The target is glutathione S-transferase from Pseudomonadota.

Target sequence: MKLWHCKQARSLRAVWALEEMAIEYELETLPFPPRFMQPEYLEVNPLGTVPFLVDGDTTMTESIAICHYLAEKYHKDDFTLKPDHPEYGDYLNWLYHGDATLTFPQTIFLRYAMLESEENRQPKVADDYRKWYLKRLIRLNKHIVGREFLCGQRFTIADIAITYALFLGKMIGIDADYESQVKDYLDRMTSRPGFIQANGK

Starting minibinder: MSAELIAYLADALELVADKLPDPGIAARTRELVQLARNAETRGDSYRYVVEGINFLEDSVEELSDFKDEFRENEFYHTGKN

Predicted structure:
Amino acid sequence: MKLWHCKQARSLRAVWALEEMAIEYELETLPFPPRFMQPEYLEVNPLGTVPFLVDGDTTMTESIAICHYLAEKYHKDDFTLKPDHPEYGDYLNWLYHGDATLTFPQTIFLRYAMLESEENRQPKVADDYRKWYLKRLIRLNKHIVGREFLCGQRFTIADIAITYALFLGKMIGIDADYESQVKDYLDRMTSRPGFIQANGK
Amino acid sequence: MSAELIAYLADALELVADKLPDPGIAARTRELVQLARNAETRGDSYRYVVEGINFLEDSVEELSDFKDEFRENEFYHTGKN
């Protein structure tokens, strides 16, 4: 199987999943911005986005869906919870929370507070989405009290999904407002050998 | 913005400048990269990188979605054709 990746992009979730699960893969790390720097990539992925996974006849673009696909298809059951587990609903909820609730608001802040020219900035919108994101972390901060991992007393793909979203906040400089349990959780997850290996790619 | 992210974007701008066909646009982009790398403060480095990003978006049609491409490699904004 082959994965296309950019350094410090959400494709890190997929690389990290492959490293933790010890799955063999071919990796192509694209230069940023991939569409300009390597235009032939559009023949592989017409969206020009990362991640992009090819596994036989299967192609995928959603980083969290890739983590889920890898764990289920390659029987990496230690990285999932099954439907009969009492925390199965919470596991699914955390898994989809990573992009839908945590990553997306930060991308609005990044664009409109940090990357736009001065005259095109949208400071009210950007600040509202930064605050919205931080408010969603209150639940996470409370939930992780007395827990090493999000669910099932073990590392799962839910931890991969959530950790990248928190790591993005660190890269863009809003992590100063993280509460202590969130800071501690992020430090524990990013200290894992699988994360360190993946983040180096 | 962290120092690592500023450096990542400055490196990306330099690689882009090396592939630009217009020597004036390439030269201005490299100038902004050097200003970012030589700036005395992280705040000034950040401002030069952001100026470079927006200069390229305004000057090169193939780069008009650079900010969207950077914020998410997901698609609000696919490549234009």
């Amino acid at each position: 199987m082959k994965l296309w990746h950019c350094k410090q992009a959400r494709s890190l979730r997929a690389v990290w999943a492959l490293e933790e699960m010890a799955i063999e893969y071919e990796l192509e790390t694209l230069p940023f911005p991939p569409r300009f720097m390597q235009p032939e990539y559009l023949e592989v992925n017409p969206l020009g986005t990362v991640p992009f996974l090819v596994d036989g006849d299967t192609t995928m673009t959603e980083s969290i869906a890739i983590c889920h696909y890898l764990a289920e298809k390659y029987h990496k059951d230690d990285f999932t919870l099954k439907p009969d587990h009492p925390e199965y609903g919470d596991y699914l909820n955390w898994l989809y929370h990573g992009d839908a609730t945590l990553t997306f608001p930060q991308t609005i802040f990044l664009r409109y507070a940090m990357l736009e020219s001065e005259e095109n900035r949208q400071p009210k919108v950007a600040d509202d989405y930064r605050k919205w994101y931080l408010k969603r972390l209150i639940r996470l901060n409370k939930h992780i009290v007395g827990r090493e991992f999000l669910c099932g007393q073990r590392f799962t793909i839910a931890d991969i999904a959530i950790t990248y979203a928190l790591f993005l906040g660190k890269m863009i400089g809003i992590d100063a407002d993280y509460e202590s349990q969130v800071k501690d959780y992020l430090d524990r997850m990013t200290s894992r050998p699988g994360f360190i290996q993946a983040n180096g790619k | 913005m962290s120092a690592e992210l500023i450096a990542y974007l400055a490196d990306a701008l330099e690689l882009v400048a090396d592939k630009l066909p217009d020597p004036g646009i390439a030269a201005r982009t490299r100038e902004l990269v050097q200003l970012a790398r030589n700036a005395e403060t992280r705040g000034d480095s950040y401002r030069y990188v952001v100026e470079g990003i927006n200069f390229l978006e305004d000057s090169v049609e193939e780069l008009s979605d650079f900010k969207d491409e950077f914020r998410e490699n997901e698609f609000y904004h696919t490549g234009k054709n």

All structures and binding effects here are computed, not measured.

The first design swaps the binder's methionine 1 to tyrosine and tyrosine 76 to valine, both in loops. Met1 rests on the target's Met114, while Tyr76 has no consistent partner. The pair is predicted to impair binding. No reliable pose emerges, and neither swap can be blamed individually.

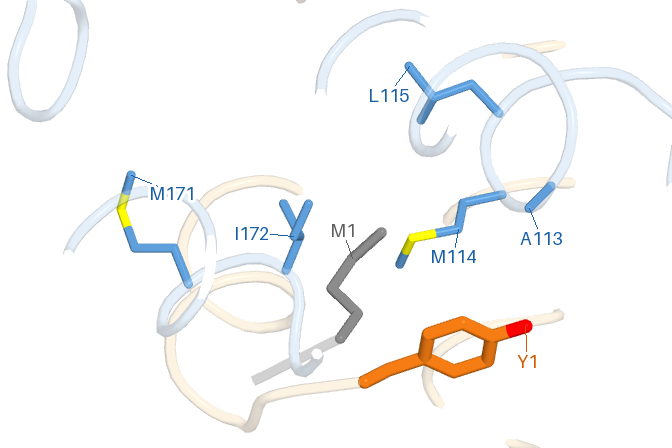
Methionine 1 to tyrosine, with the old side chain gray, the new one orange, and target residues including Met114 and Ile172 blue. Each close-up shows one of several predicted models, with close polar atoms joined by dashes; a bond that most other predictions lack is treated as absent in the text.

Back on the starting binder, leucine 15 to glutamine changes a helix 1 residue that grazes the target's Met37. Predicted affinity is about the same. Glutamine only brushes the target's Pro31 and Met37, so probably little depends on this contact.

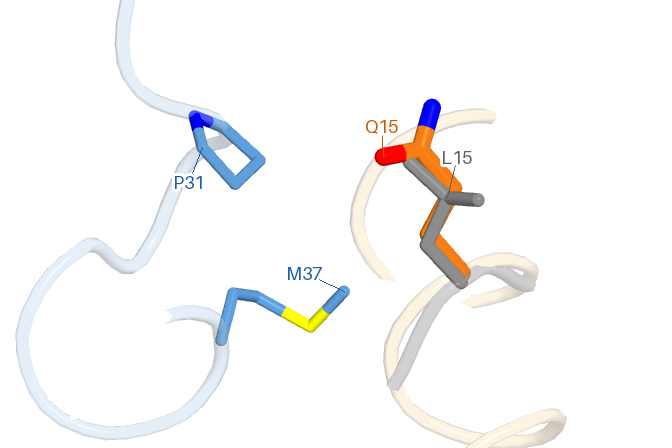
Leucine 15 to glutamine, beside target Pro31 and Met37.

Leucine 5 to serine shortens another helix 1 side chain, one in glancing contact with the target's Gln8, Met171 and Ile172. The modelled interaction hardly changes. Serine finds no lasting partner, and the binder's Ser2 loses its hydrogen bonds to target Met171, suggesting that these are dispensable.

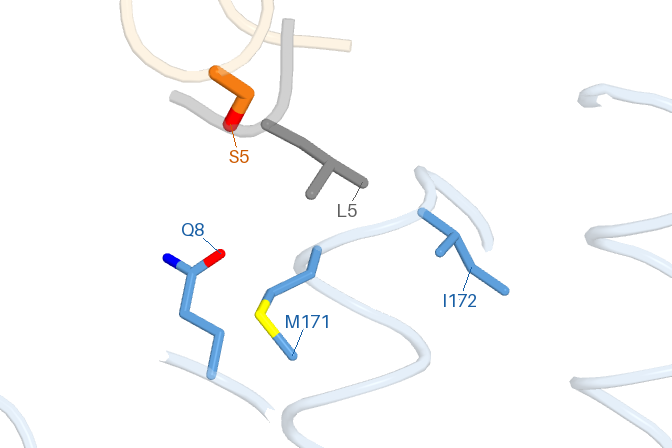
Leucine 5 to serine, with target Gln8, Met171 and Ile172.

In helix 4, lysine 67 to leucine replaces a residue that lies against the target's Arg111 and Leu115 and forms a salt bridge with its Glu116. Predicted binding stays level. Leucine keeps the same neighbours without the bridge, so packing may be enough here.

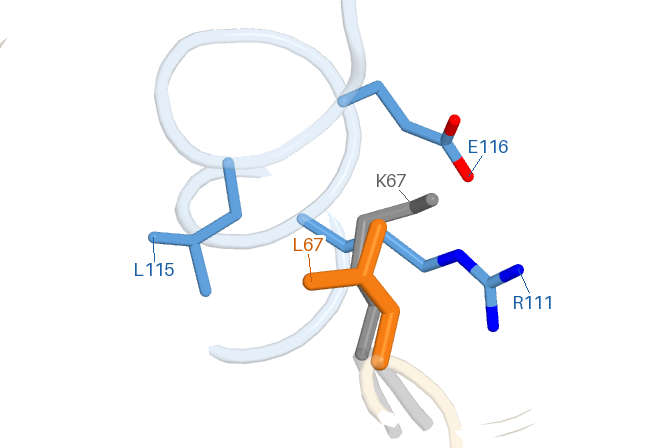
Lysine 67 to leucine, with target Arg111, Leu115 and Glu116.

The next design combines valine 16 to tryptophan with lysine 67 to leucine. Val16, in helix 1, sits against the target's Pro33, Phe36 and Met37. This is a far poorer predicted binder, and it cannot be placed with confidence. Since the swap at 67 is neutral alone, tryptophan is the likely cause, perhaps because its ring is too bulky for the space valine fills.

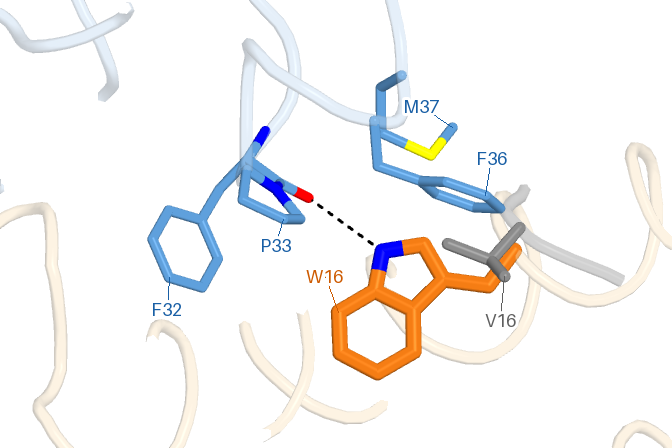
Valine 16 to tryptophan, near target Phe32, Pro33, Phe36 and Met37.

Tyrosine 8 to glutamate alters a helix 1 residue that contacts the target's Lys7 and Phe32 and hydrogen bonds to that lysine's backbone. The modelled interaction gets weaker. The new pose is uncertain, but a plausible explanation is that a carboxylate loses the ring's packing and is costly to bury beside a phenylalanine.

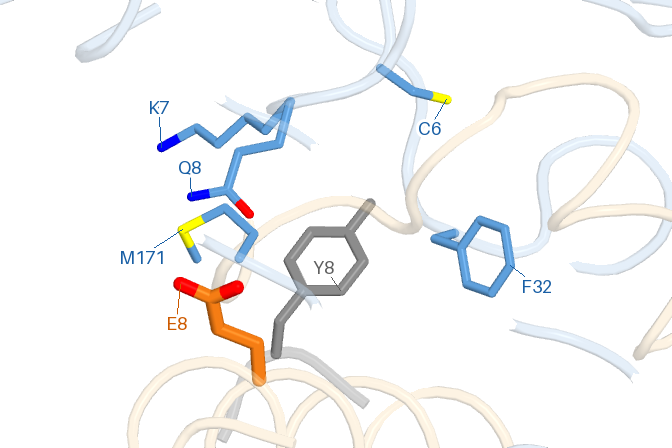
Tyrosine 8 to glutamate, near target Lys7, Gln8 and Phe32.

Tyrosine 8 to glutamine comes paired with arginine 71 to leucine. Arg71, in helix 4, presses against the target's Arg111, bringing like charges together. Predicted affinity is essentially unchanged. The new glutamine hydrogen bonds to the target's own Gln8, and the leucine settles among target Thr107, Leu110, Arg111 and Leu115. Both swaps could be neutral, or a loss at one could cancel a gain at the other.

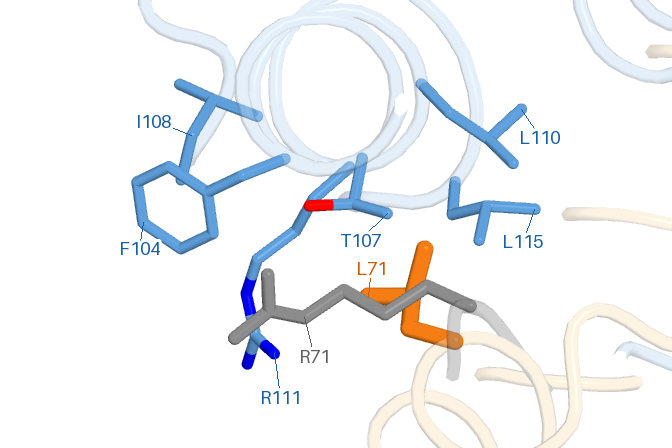
Arginine 71 to leucine, among target Thr107, Leu110, Arg111 and Leu115.

Lysine 19 to threonine trims a helix 1 side chain lying across the target's Phe36 and Met37. This design is neither a better nor a poorer predicted binder. Threonine keeps only the methionine contact, so reaching the ring from here seems optional.

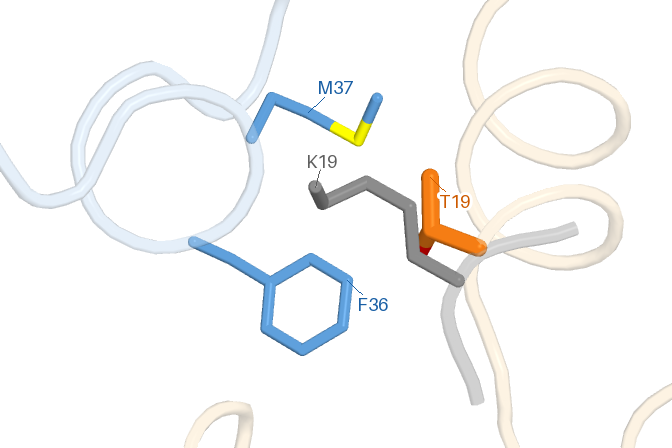
Lysine 19 to threonine, beside target Phe36 and Met37.

Glutamate 74 to phenylalanine, still on the starting binder, replaces a helix 4 residue that forms a salt bridge with the target's Arg10. Predicted affinity is much higher, and this design becomes the running best. The ring nestles among the target's Gln8, Ala9, Phe32, Leu168 and Met171, while the residue's backbone hydrogen bonds to target Tyr164. The binder's Asn73 gains a backbone hydrogen bond with target Arg10, although binder Asn54 loses its contacts. Burying a ring in this largely nonpolar pocket probably outweighs the lost charge pair.

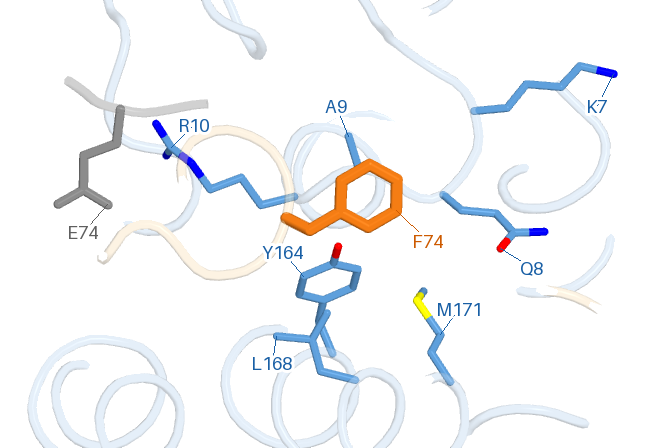
Glutamate 74 to phenylalanine, with the old binder laid onto the new pose near target Arg10, Tyr164, Leu168 and Met171.

With the binder's Phe74 carried forward, the next swaps are lysine 19 to phenylalanine and tyrosine 46 to tryptophan. Lys19 touches target Phe36 and Met37, while Tyr46, in helix 3, leans on target Met114 and hydrogen bonds to its backbone. The modelled interaction is about as strong as before. Both replacements keep those contacts, and tryptophan adds target Leu115, but the binder's Phe74 and Phe75 lose backbone hydrogen bonds. Gains and losses may balance.

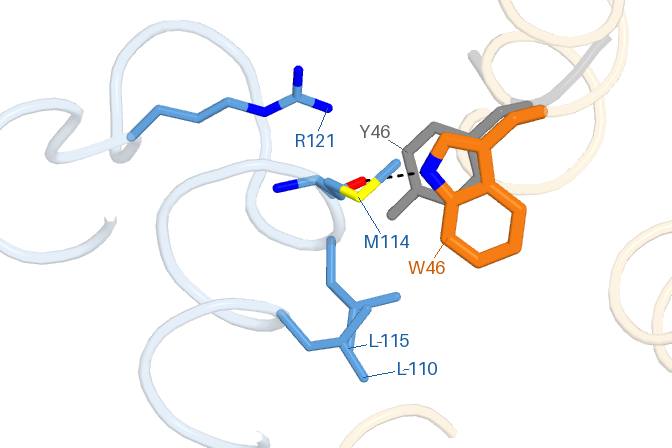
Tyrosine 46 to tryptophan, with target Leu110, Met114, Leu115 and Arg121.

Another design pairs leucine 20 to isoleucine with tyrosine 46 to phenylalanine. Leu20 meets the target's Phe36 from a loop, and Tyr46 has its hydrogen bond to target Met114. Predicted affinity barely moves. Isoleucine only skims its partner, while phenylalanine lies against target Met114 and Leu115 without the hydrogen bond, which suggests the hydroxyl is not essential.

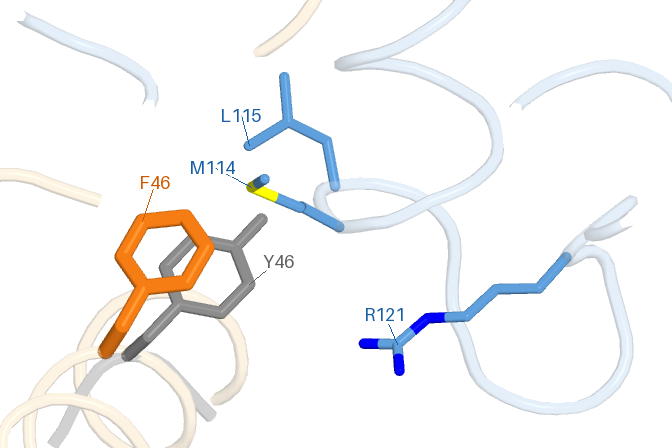
Tyrosine 46 to phenylalanine, with target Met114, Leu115 and Arg121.

Lysine 80 to tyrosine changes a residue in the binder's C-terminal loop that touches the target's Arg111. The swap has no clear effect on predicted binding. Tyrosine makes no persistent contact, so this position probably contributes little.

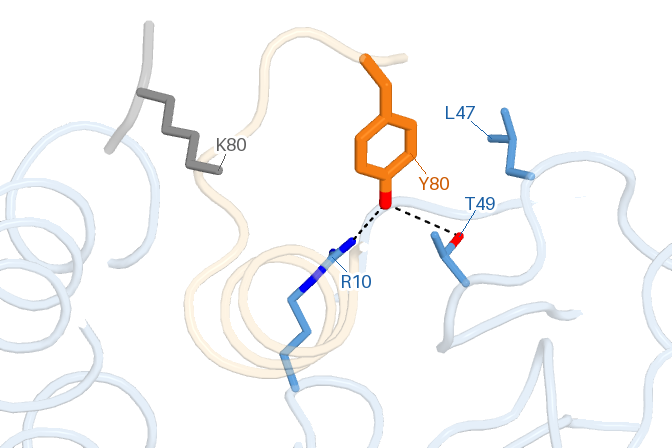
Lysine 80 to tyrosine, with the old binder laid onto the new pose near target Arg10, Leu47 and Thr49.

Alanine 12 to phenylalanine enlarges a helix 1 residue that faces the target's Phe32. The result is a poorer predicted binder. The ring keeps that partner, but along the helix, binder Tyr8, Leu15 and Val16 lose contact with target Phe32, Met37 and Pro33, respectively. Helix 4 gains some contacts, yet the extra bulk seems to wedge helix 1 away.

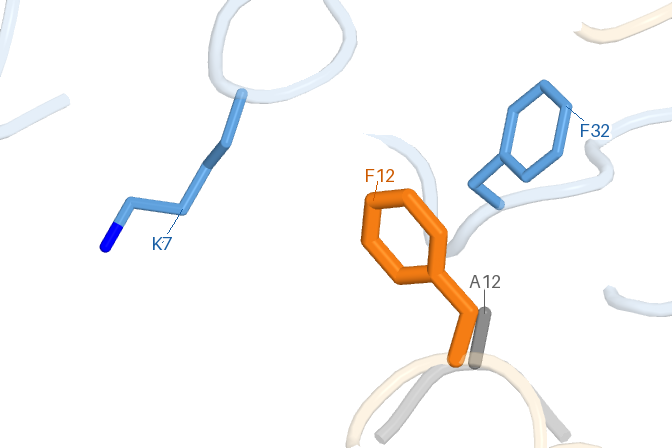
Alanine 12 to phenylalanine, beside target Lys7 and Phe32.

Glutamate 62 to lysine and histidine 77 to methionine both fall in binder loops. The glutamate rests on target Phe36, and the histidine touches target Phe104 while its backbone hydrogen bonds to target Thr107. Predicted affinity is far lower. With no trustworthy pose, the contacts cannot explain the drop, and neither swap is tested alone.

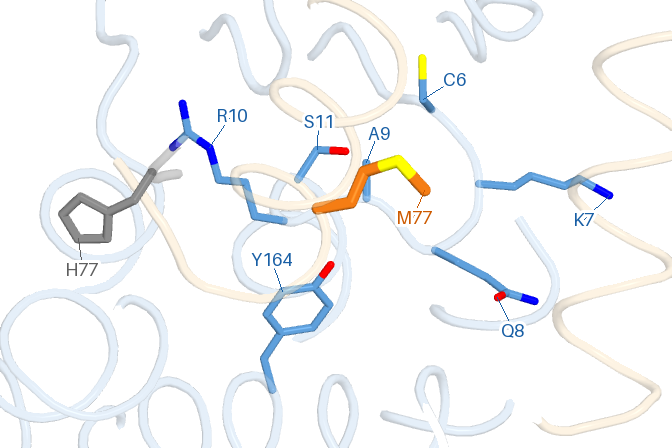
Histidine 77 to methionine, with the variant laid onto the earlier pose near target Cys6 through Ser11 and Tyr164.

Arginine 71 to leucine returns, now with tyrosine 76 to glycine. In the running best, Arg71 touches the target's Leu115 and like-charged Arg111, while Tyr76 contacts target Arg10 and hydrogen bonds to target Glu62. The modelled interaction gets stronger, and both swaps join the running best. Leucine fits against target Thr107, Leu110, Arg111 and Leu115, glycine scarcely reaches target Arg10, and the binder's Asn54 regains its contacts. Relief of charge repulsion may help, as may a more flexible loop, but neither swap is isolated.

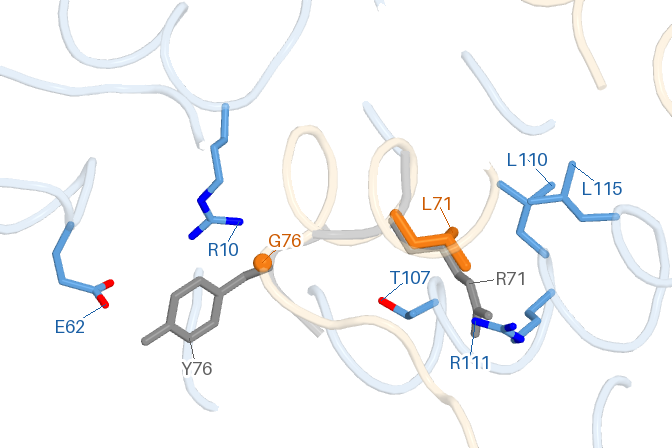
Arginine 71 to leucine and tyrosine 76 to glycine, with target Arg10, Glu62, Thr107, Leu110, Arg111 and Leu115.

Asparagine 73 to methionine changes a helix 4 residue that hydrogen bonds to the backbones of target Arg10 and Val50. Predicted binding is much the same, so the swap is not kept. Methionine retains the backbone bond to the arginine and touches target Cys6, Ala9, Phe32, Pro34 and Val50. The added packing may simply repay the lost side-chain hydrogen bond.

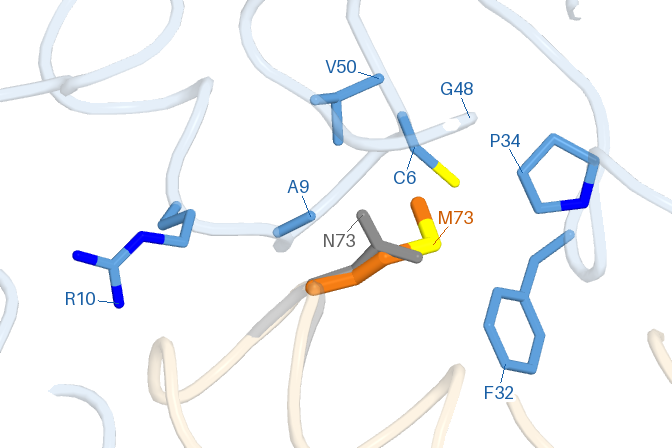
Asparagine 73 to methionine, among target Cys6, Arg10, Phe32 and Val50.

The best design overall carries glutamate 74 to phenylalanine, arginine 71 to leucine and tyrosine 76 to glycine. It is a far better predicted binder than the start, with a confidently modelled interface.

Final sequence: MSAELIAYLADALELVADKLPDPGIAARTRELVQLARNAETRGDSYRYVVEGINFLEDSVEELSDFKDEFLENFFGHTGKN

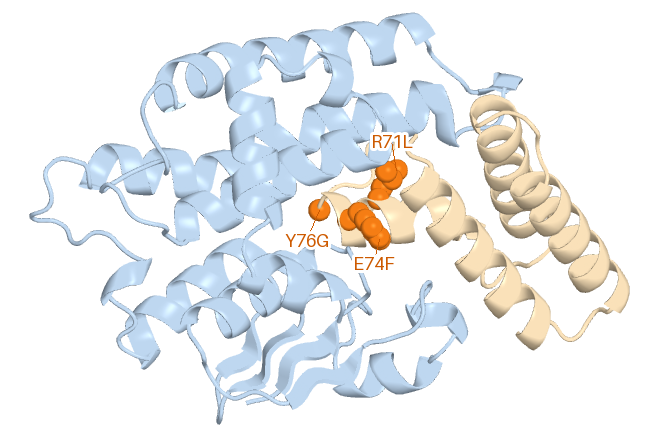
The whole final complex, with the target pale blue, the binder pale orange and side chains that differ from the start as orange spheres.

Against this target, the predictions most clearly favor phenylalanine over glutamate at binder position 74, facing target Ala9, Leu168 and Met171. The binder's Phe66, Phe70 and Phe75 extend the nonpolar contact, while its Asp65, Asp68 and Glu69 pair with target Arg35 and Arg111, though these positions go untested. Leucine at binder position 71, beside target Arg111, is favored together with glycine at 76.

On the binder's helix 1, the predictions favor keeping Ala12 and Val16 compact against the target's Phe32 to Met37 stretch, and keeping position 8 uncharged. Binder positions 5, 15, 19, 67, 73 and 80 tolerate the swaps tried, as do 20 and 46 in paired designs. What to avoid in the binder is a large ring at 12 or 16, glutamate at 8, and the pairings of Tyr1 with Val76 and Lys62 with Met77.